# Substitutions in a nanobody designed against a peroxiredoxin

The target is a peroxiredoxin from *Paraglaciecola*.

Target sequence: MNYEKLTPGANFPSIQVLDKEGKTQSLVAPQQADNWTLLVVYRGVHCPICSKYLTQLQEMRSQFQDINVDIVAVSADSVEQLNTKLADVSVEFPVYAGLNKDHMRKLGLYVSQPTSDAETDHDFPEPGLFVINNDNKVQVLEIANSPFVRPDLKMLVSGLGYTRKNNYPIRGTKTI

Starting nanobody, numbered sequentially along the chain: EVQLVESGGGLVQAGGSLRLSCVASGITIKDDIMAWYRQPPGNERDWVATIEGSKTYYADSVKGRFTVSRDNAKNTLYLQMNSLEPEDTATYYCWDYDDDIWGQGTLVTVSS

A model of the two together, with the target as the first chain:
């Protein structure tokens, strides 16, 4: 393997991205020292299924907040494309732009080219979901090649609640 | 070697203008996201402006007074600073977002 694949229990890499104002921000910046981060990588402004998922995240935000989990989302869109998405999808959690191919490689994301110029103007990541704990370790990762299969957020919030309450260990760390 | 080299800083009276340049070597900046930052004396580094393709973005404190641009033929990023105020006194840095490379900085001092 030419790259180290991001694995459960690894340190999450330091990644800088662009906010809706074009200012650089750290992709993962927990609001409190013991907060975890739910990071959702989405395909971009051209993806209606992604819009539904972001809306569901907003609807469930309080449930994640109750278990001290911050939500953040990111795509490979430009800042202009991000602002187009945010005009259509009303969310209160941070949504970032500018995820580049070096970032996608560090995260182990699958990358697609547009099927046509009408779809979008750049290569973009297929879906990814990461939970980063308060020690900056990868708690959960789900990396997909299909826009049609997404982690169930009701199961996720319930499972994270159990995990935090019981100090359930990070699974999938055995090397072979 | 890849470098970003800022120039054009200096001493200027309040209300004056300066144009900063950032010349890139070893990389081509044409399609890169580029930014200007500044570090006032004794303070943290602050974001000033970003250029992404033909789109430009500015911190509220400089909006309307500063303009970021680039000349692809010269591989150079510019920051035009007008109506300068003493609060603009800082070392100014250019940054290539895509390559994660910083320049050495150029000092701007605005006297009242």
């Amino acid at each position: 393997m030419n790259y180290e694949k991001l694995t459960p229990g690894a340190n999450f890499p330091s990644i800088q991205v662009l906010d809706k104002e074009g200012k650089t921000q750290s992709l993962v910046a927990p609001q409190q020292a013991d907060n975890w981060t739910l990071l959702v990588v989405y395909r971009g402004v051209h993806c209606p299924i992604c819009s539904k998922y972001l809306t569901q995240l907003q609807e469930m935000r309080s449930q994640f907040q109750d278990i001290n989990v911050d939500i953040v989302a990111v795509s490979a869109d430009s800042v202009e494309q991000l602002n187009t998405k945010l005009a259509d999808v009303s969310v209160e959690f941070p949504v970032y732009a500018g995820l580049n191919k070096d970032h996608m490689r560090k995260l182990g994301l699958y990358v697609s080219q547009p099927t046509s110029d009408a779809e979008t103007d750049h290569d973009f990541p297929e879906p990814g979901l990461f939970v980063i704990n308060n020690d900056n370790k990868v708690q959960v990762l789900e990396i997909a090649n299909s826009p049609f299969v997404r982690p169930d957020l009701k199961m996720l919030v319930s499972g994270l609640g159990y995990t935090r309450k019981n100090n359930y260990p990070i699974r999938g760390t055995k090397t072979i | 070697e890849v470098q970003l080299v800022e120039s054009g800083g200096g001493l200027v009276q309040a209300g004056g203008s300066l144009r900063l340049s950032c010349v890139a070597s070893g990389i081509t900046i044409k399609d890169d996201i580029m930014a200007w930052y500044r570090q006032p004396p004794g303070n943290e580094r602050d974001w000033v402006a970003t250029i992404e393709g033909s789109k430009t973005y500015y911190a509220d404190s400089v909006k309307g007074r500063f303009t970021v641009s680039r000349d692809n033929a010269k591989n150079t990023l510019y920051l035009q600073m007008n109506s300068l105020e003493p609060e603009d006194t800082a070392t100014y840095y250019c940054w290539d977002y895509d390559d994660d490379i910083w320049g050495q900085g150029t000092l701007v001092t605005v006297s009242s």

Every structure and binding effect described here is predicted by computation rather than measured.

## G to K at position 53

This substitution in the binder's CDR2 is predicted to be advantageous relative to the starting design. G53 has no lasting contact with the target, whereas K53 forms a salt bridge with D121 in a target loop. A long, positively charged side chain probably helps by reaching an acidic partner that glycine cannot. The candidate becomes the current lead.

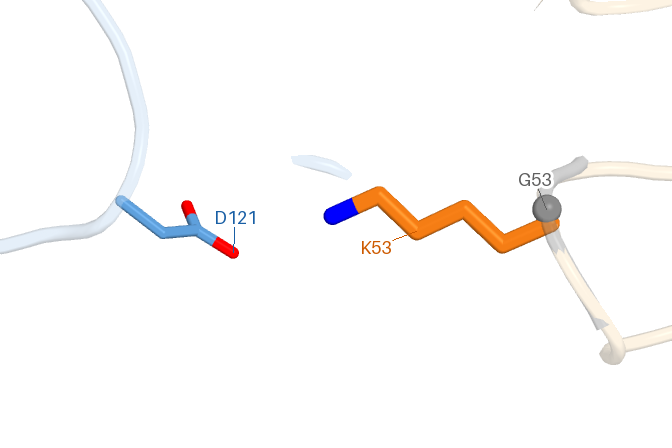
G to K at position 53 with target D121; close-ups show old side chains in gray, new ones in orange and target residues in blue. In every panel, a dashed line is a polar contact in that particular model; the text goes by what most predictions agree on, which may be fewer bonds.

## Y to V at position 97 and D to S at position 98

Together, these CDR3 substitutions are predicted to be tolerated, with no clear gain. Binder Y97 hydrogen-bonds to the backbone of target Q16 and G98 and lies against V17, L18 and G98, while V97 rests only on T24. Binder residue 98 grazes target N100 in either form. Binder T50 and E52 gain contact with target L18, perhaps compensating, although binder K55 loses its packing against target E80. The current lead is unchanged.

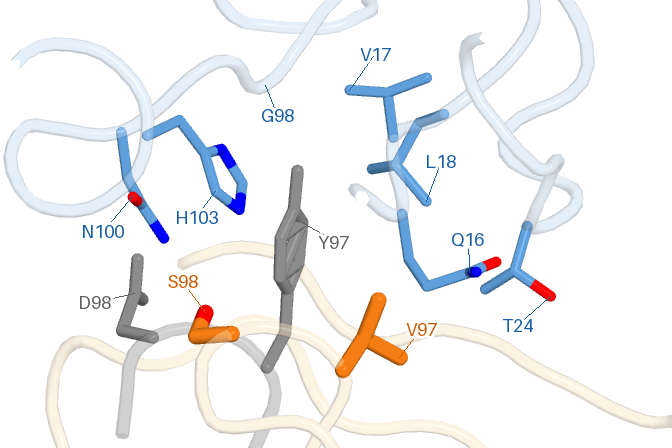
Y to V at position 97 and D to S at position 98, with target Q16, V17, L18, T24, G98 and N100.

## Y to K at position 57

The calculation strongly disfavors this CDR2 substitution. Binder Y57 covers target E21, G22 and V79, but with lysine the complex cannot be modelled reliably. Despite the nearby acidic residue, this patch seems to need a flat ring more than a flexible, charged chain. Y57 stays.

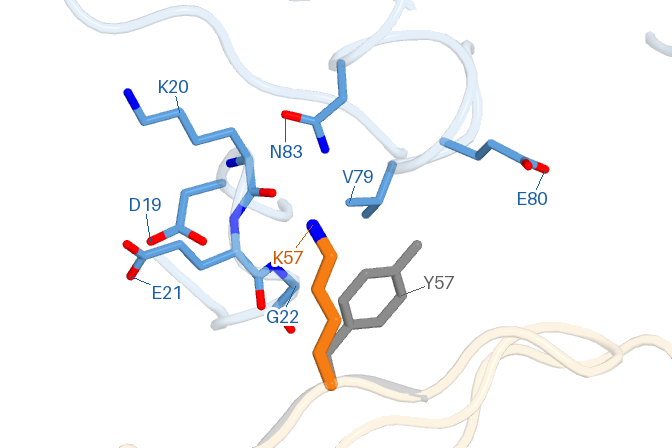
Y to K at position 57, overlaid on the earlier design's pose, near target E21, G22, V79 and E80.

## Y to E at position 57 and Y to I at position 97

The pair is predicted to be very damaging and is not kept. It removes the binder's rings from both the target's E21, G22 and V79 patch and its Q16 to L18 strand, and no dependable binding geometry emerges. Glutamate could be repelled by target E21, but the two substitutions' effects cannot be separated.

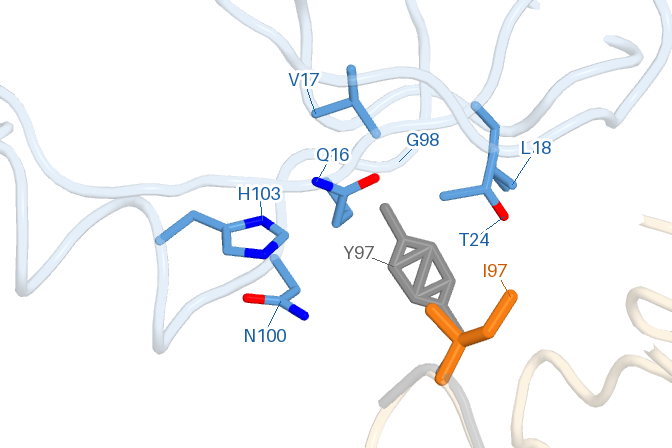
Y to I at position 97, overlaid on the earlier design's pose, near target Q16, V17, L18, T24 and G98.

## I to Y at position 33

This CDR1 candidate is predicted to be very harmful. Binder I33 makes a hydrophobic contact with target L18, while tyrosine leaves the binder's placement uncertain. The larger ring may not fit the available space. The current lead keeps I33.

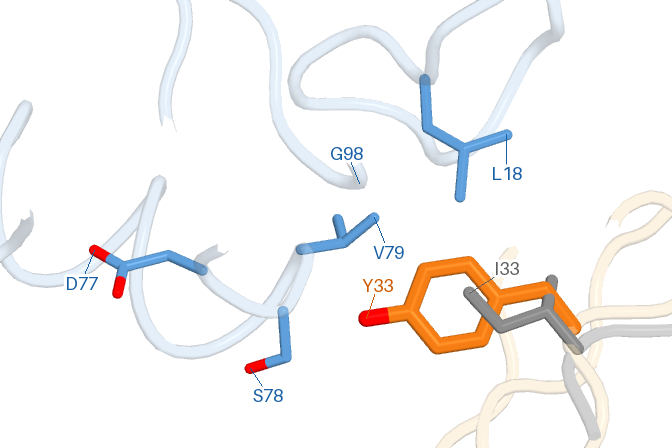
I to Y at position 33, with target L18, D77, S78, V79 and G98.

## D to Q at position 98

Glutamine here is strongly disfavored by the calculation and is dropped. Binder D98 only brushes target N100, yet the candidate yields no trustworthy complex. So slight a contact does not explain so large an effect, especially as serine was tolerated alongside V97.

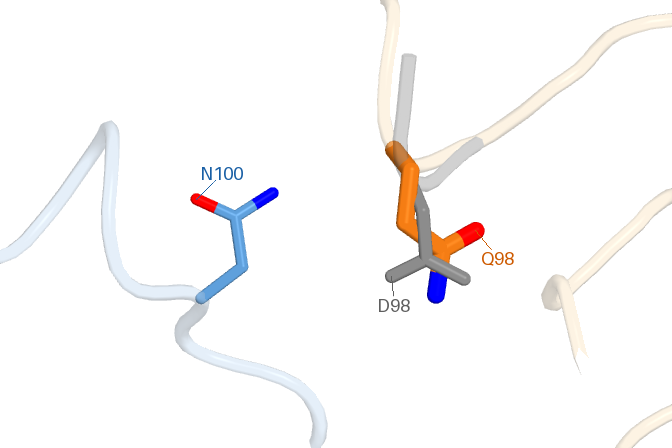
D to Q at position 98, with target N100.

## Y to F at position 57

Removing this hydroxyl is predicted to be harmful, though less so than introducing lysine. Binder F57 lies against target E21, G22 and V79 just as tyrosine does, so the contacts do not account for the loss. The hydroxyl may suit the polar surroundings of this patch. The current lead retains tyrosine.

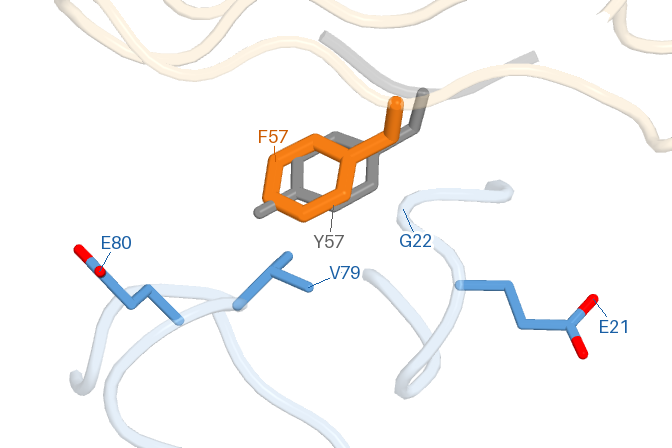
Y to F at position 57, with target E21, G22, V79 and E80.

## E to Y at position 52

This CDR2 substitution is predicted to be highly damaging. Binder E52 sits against target S78 and hydrogen-bonds to the backbone of V79, where a loop meets a helix. With tyrosine, no reliable arrangement is found, possibly because a rigid, bulky ring cannot make the same close approach. The candidate is set aside.

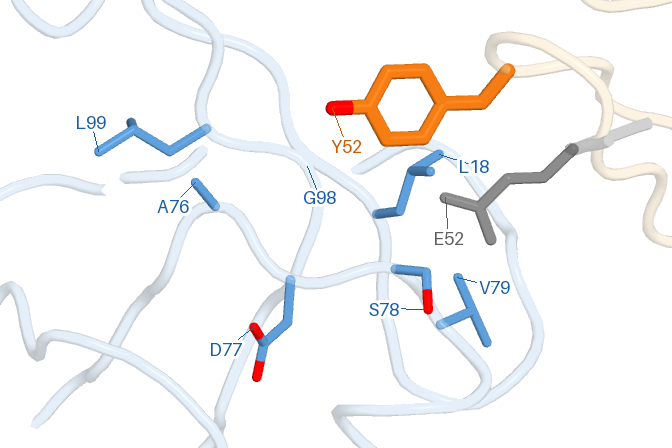
E to Y at position 52, with target L18, D77, S78, V79 and G98.

## T to V at position 50 and W to E at position 95

The calculation weighs heavily against this combination, and the current lead stands. In CDR2, binder T50 hydrogen-bonds to the backbone of target G22, while valine, similar in shape but lacking a hydroxyl, merely rests against it. In CDR3, binder W95 packs against target T24, which glutamate hardly reaches. Either loss could contribute.

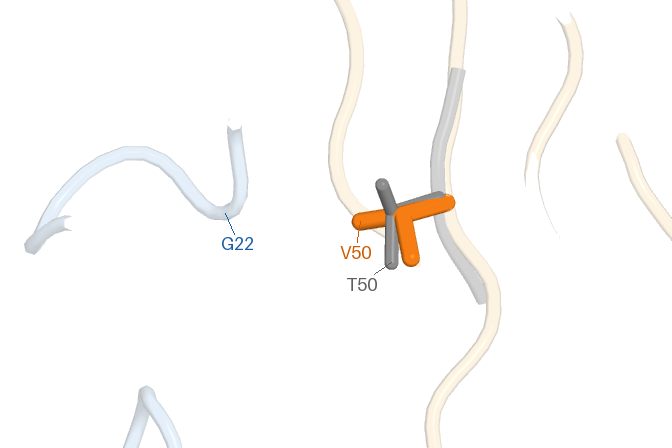
T to V at position 50, with target G22.

## K to I at position 55

Isoleucine at this CDR2 position is predicted to be damaging. Binder K55 both lies against and forms a salt bridge with E80 on a target helix. I55 preserves the packing but cannot pair with the charge, which suggests that the salt bridge matters. K55 is retained.

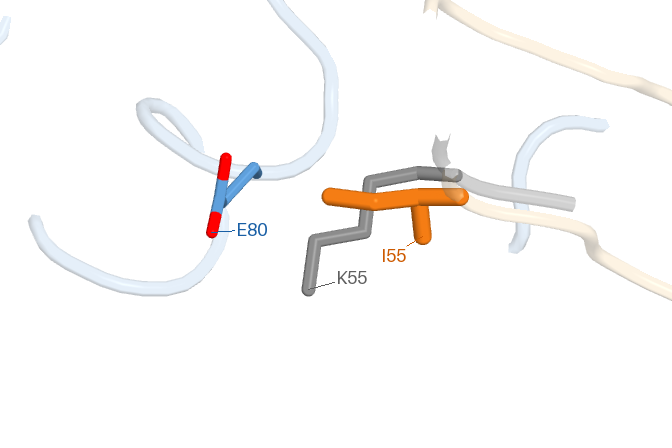
K to I at position 55, with target E80.

## W to T at position 95

This candidate is strongly disfavored by the calculation and goes no further. Binder W95 reaches target T24, but threonine makes no persistent contact, and added packing between binder T50 and target G22 does not make up for it. Tested alone, this substitution suggests that tryptophan's broad ring is needed to span the gap.

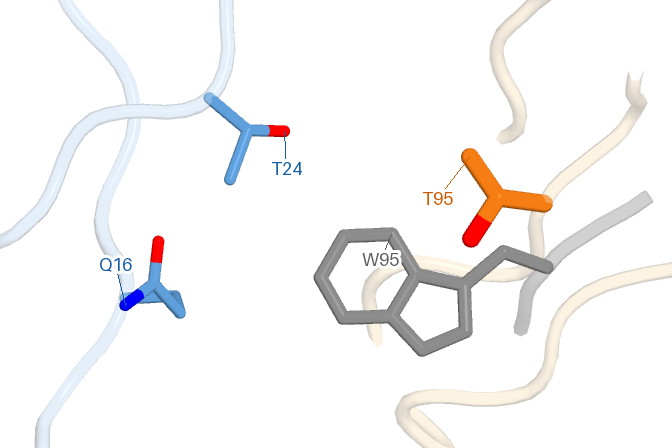
W to T at position 95, with target Q16 and T24.

## W to Q at position 95 and Y to W at position 97

These substitutions are jointly predicted to be very harmful. The current lead uses W95 against target T24 and Y97 along target Q16 to L18, whereas the candidate has no dependable placement. Losing W95 may be sufficient, given the threonine result, so little can be concluded about W97. Neither is carried forward.

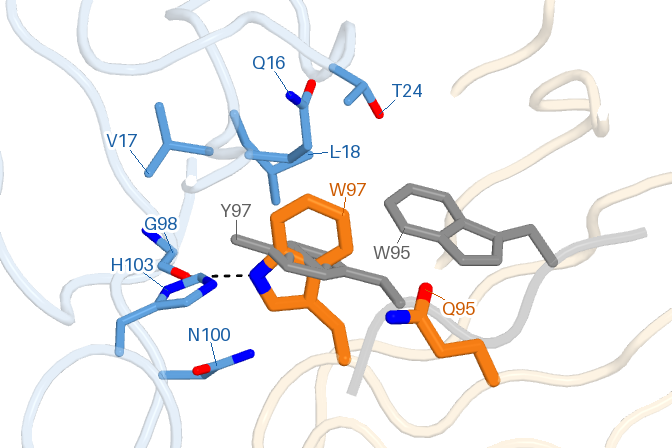
W to Q at position 95 and Y to W at position 97, with target Q16, V17, L18, T24 and G98.

## Y to A at position 97

Shortening this side chain is predicted to be severely damaging. Binder A97 only skims target Q16, giving up tyrosine's backbone hydrogen bonds and packing. Binder E52 also loses target S78 and V79, and binder K55 its packing against E80, although binder D98 gains a hydrogen bond to target N100. Alanine may be too small to keep the binder seated. Y97 stays.

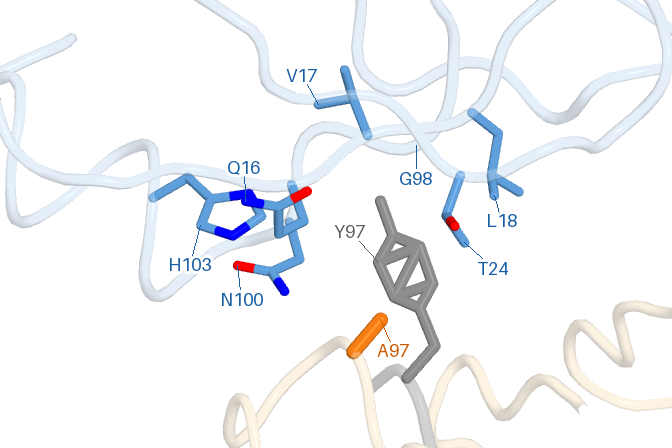
Y to A at position 97, with target Q16, V17, L18, T24, G98 and N100.

## I to S at position 33

Serine is strongly disfavored by the calculation. Binder I33 touches target L18, but S33 has no sustained contact, and a small polar group is probably a poor neighbor for leucine. With the tyrosine result, this points to a moderately sized, nonpolar side chain. The current lead is unchanged.

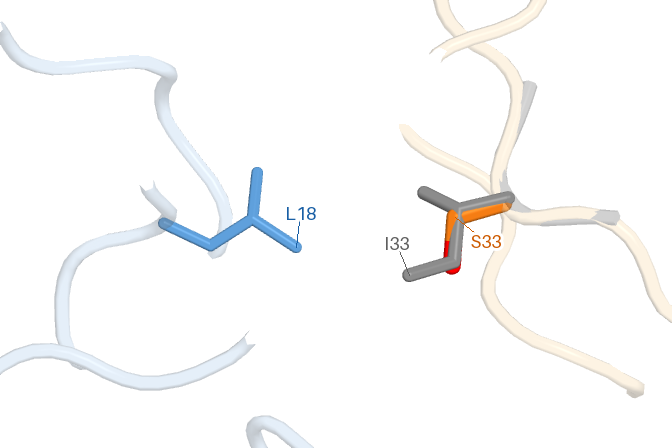
I to S at position 33, with target L18.

## E to Q at position 52

This substitution is predicted to be helpful. Binder Q52 keeps glutamate's packing against target S78 and its hydrogen bond to the V79 backbone, so those contacts do not explain the gain. Plausibly, the amide removes a negative charge near acidic target E80 without adding tyrosine's bulk. The candidate, carrying Q52 and K53, becomes the current lead.

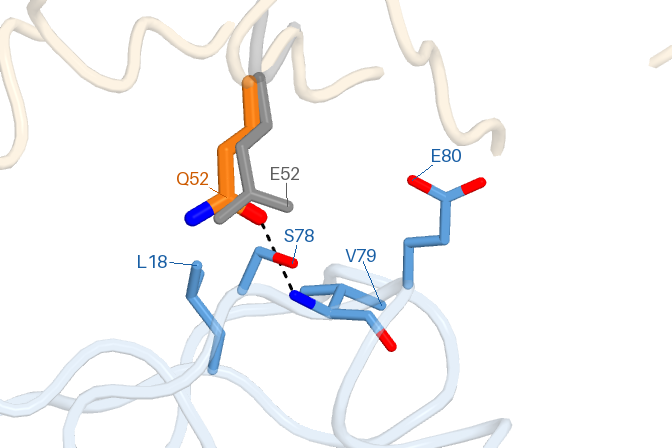
E to Q at position 52, with target L18, S78, V79 and E80.

## Y to L at position 97

Leucine is predicted to be harmless, but not an improvement. Binder L97 retains contact with target T24 while losing V17, L18 and the backbone hydrogen bonds to Q16 and G98. Binder T50 and W95 pick up target L18 and Q16, respectively, while binder K55 loses packing against target E80 and binder Y57 loses a hydrogen bond the current lead makes to that residue's backbone. As with valine, moderate hydrophobic bulk may allow a compensating fit that alanine does not. The current lead keeps Y97.

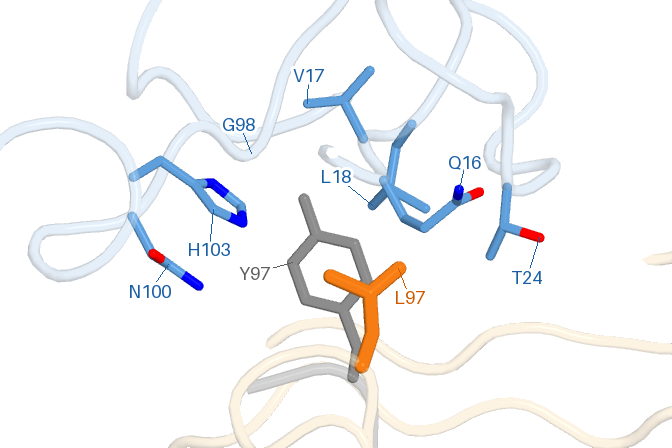
Y to L at position 97, with target Q16, V17, L18, T24 and G98.

## I to V at position 33 and S to G at position 54

The calculation favors this pair, which becomes the current lead. Binder V33 touches target L18 more lightly than isoleucine, and residue 54 in CDR2 has no stable target contact before or after. Binder W95 gains packing against target Q16, while binder Y57 loses its hydrogen bond to the E80 backbone. Valine stays nonpolar and glycine may ease the loop's turn, but the contacts give no clear explanation and neither substitution can be credited alone.

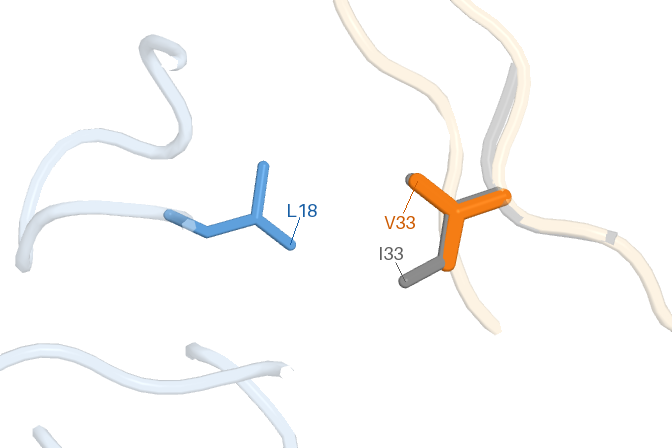
I to V at position 33, with target L18.

## The final design

The best design overall carries V33, Q52, K53 and G54. It is predicted to bind far better than the starting nanobody, and its interface is modelled with confidence.

Final sequence: EVQLVESGGGLVQAGGSLRLSCVASGITIKDDVMAWYRQPPGNERDWVATIQKGKTYYADSVKGRFTVSRDNAKNTLYLQMNSLEPEDTATYYCWDYDDDIWGQGTLVTVSS

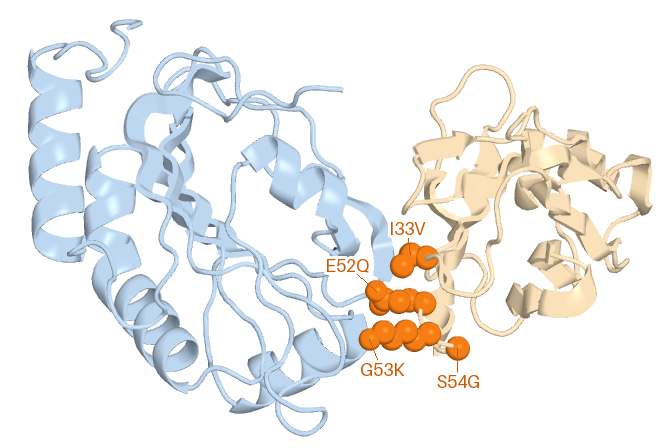
The whole final complex, with the target in pale blue, the binder in pale orange and side chains that differ from the start as orange spheres.

## What the predictions favor against this target

The predictions favor large binder side chains over the target's strands and their neighboring residues: tryptophan at 95 against Q16 and T24, and tyrosine at 57 against E21, G22 and V79. At binder position 97, tyrosine adds hydrogen bonds to the target backbone, although leucine is tolerated, as is valine alongside S98. Position 33, facing target L18, suits isoleucine, or valine alongside G54.

In CDR2, the calculation prefers lysines at 53 and 55, paired with target D121 and E80, and neutral glutamine at 52 against the target V79 backbone. Binder T50 hydrogen-bonds to target G22, framework Y37 hydrogen-bonds to T24, and framework W47 rests on G22 and K23, though none of these three is tested alone.

The predictions argue against tyrosine at binder positions 33 and 52, serine at 33, loss of the charge at 55, and replacement of Y57 or W95. They also disfavor alanine at 97 and glutamine at 98.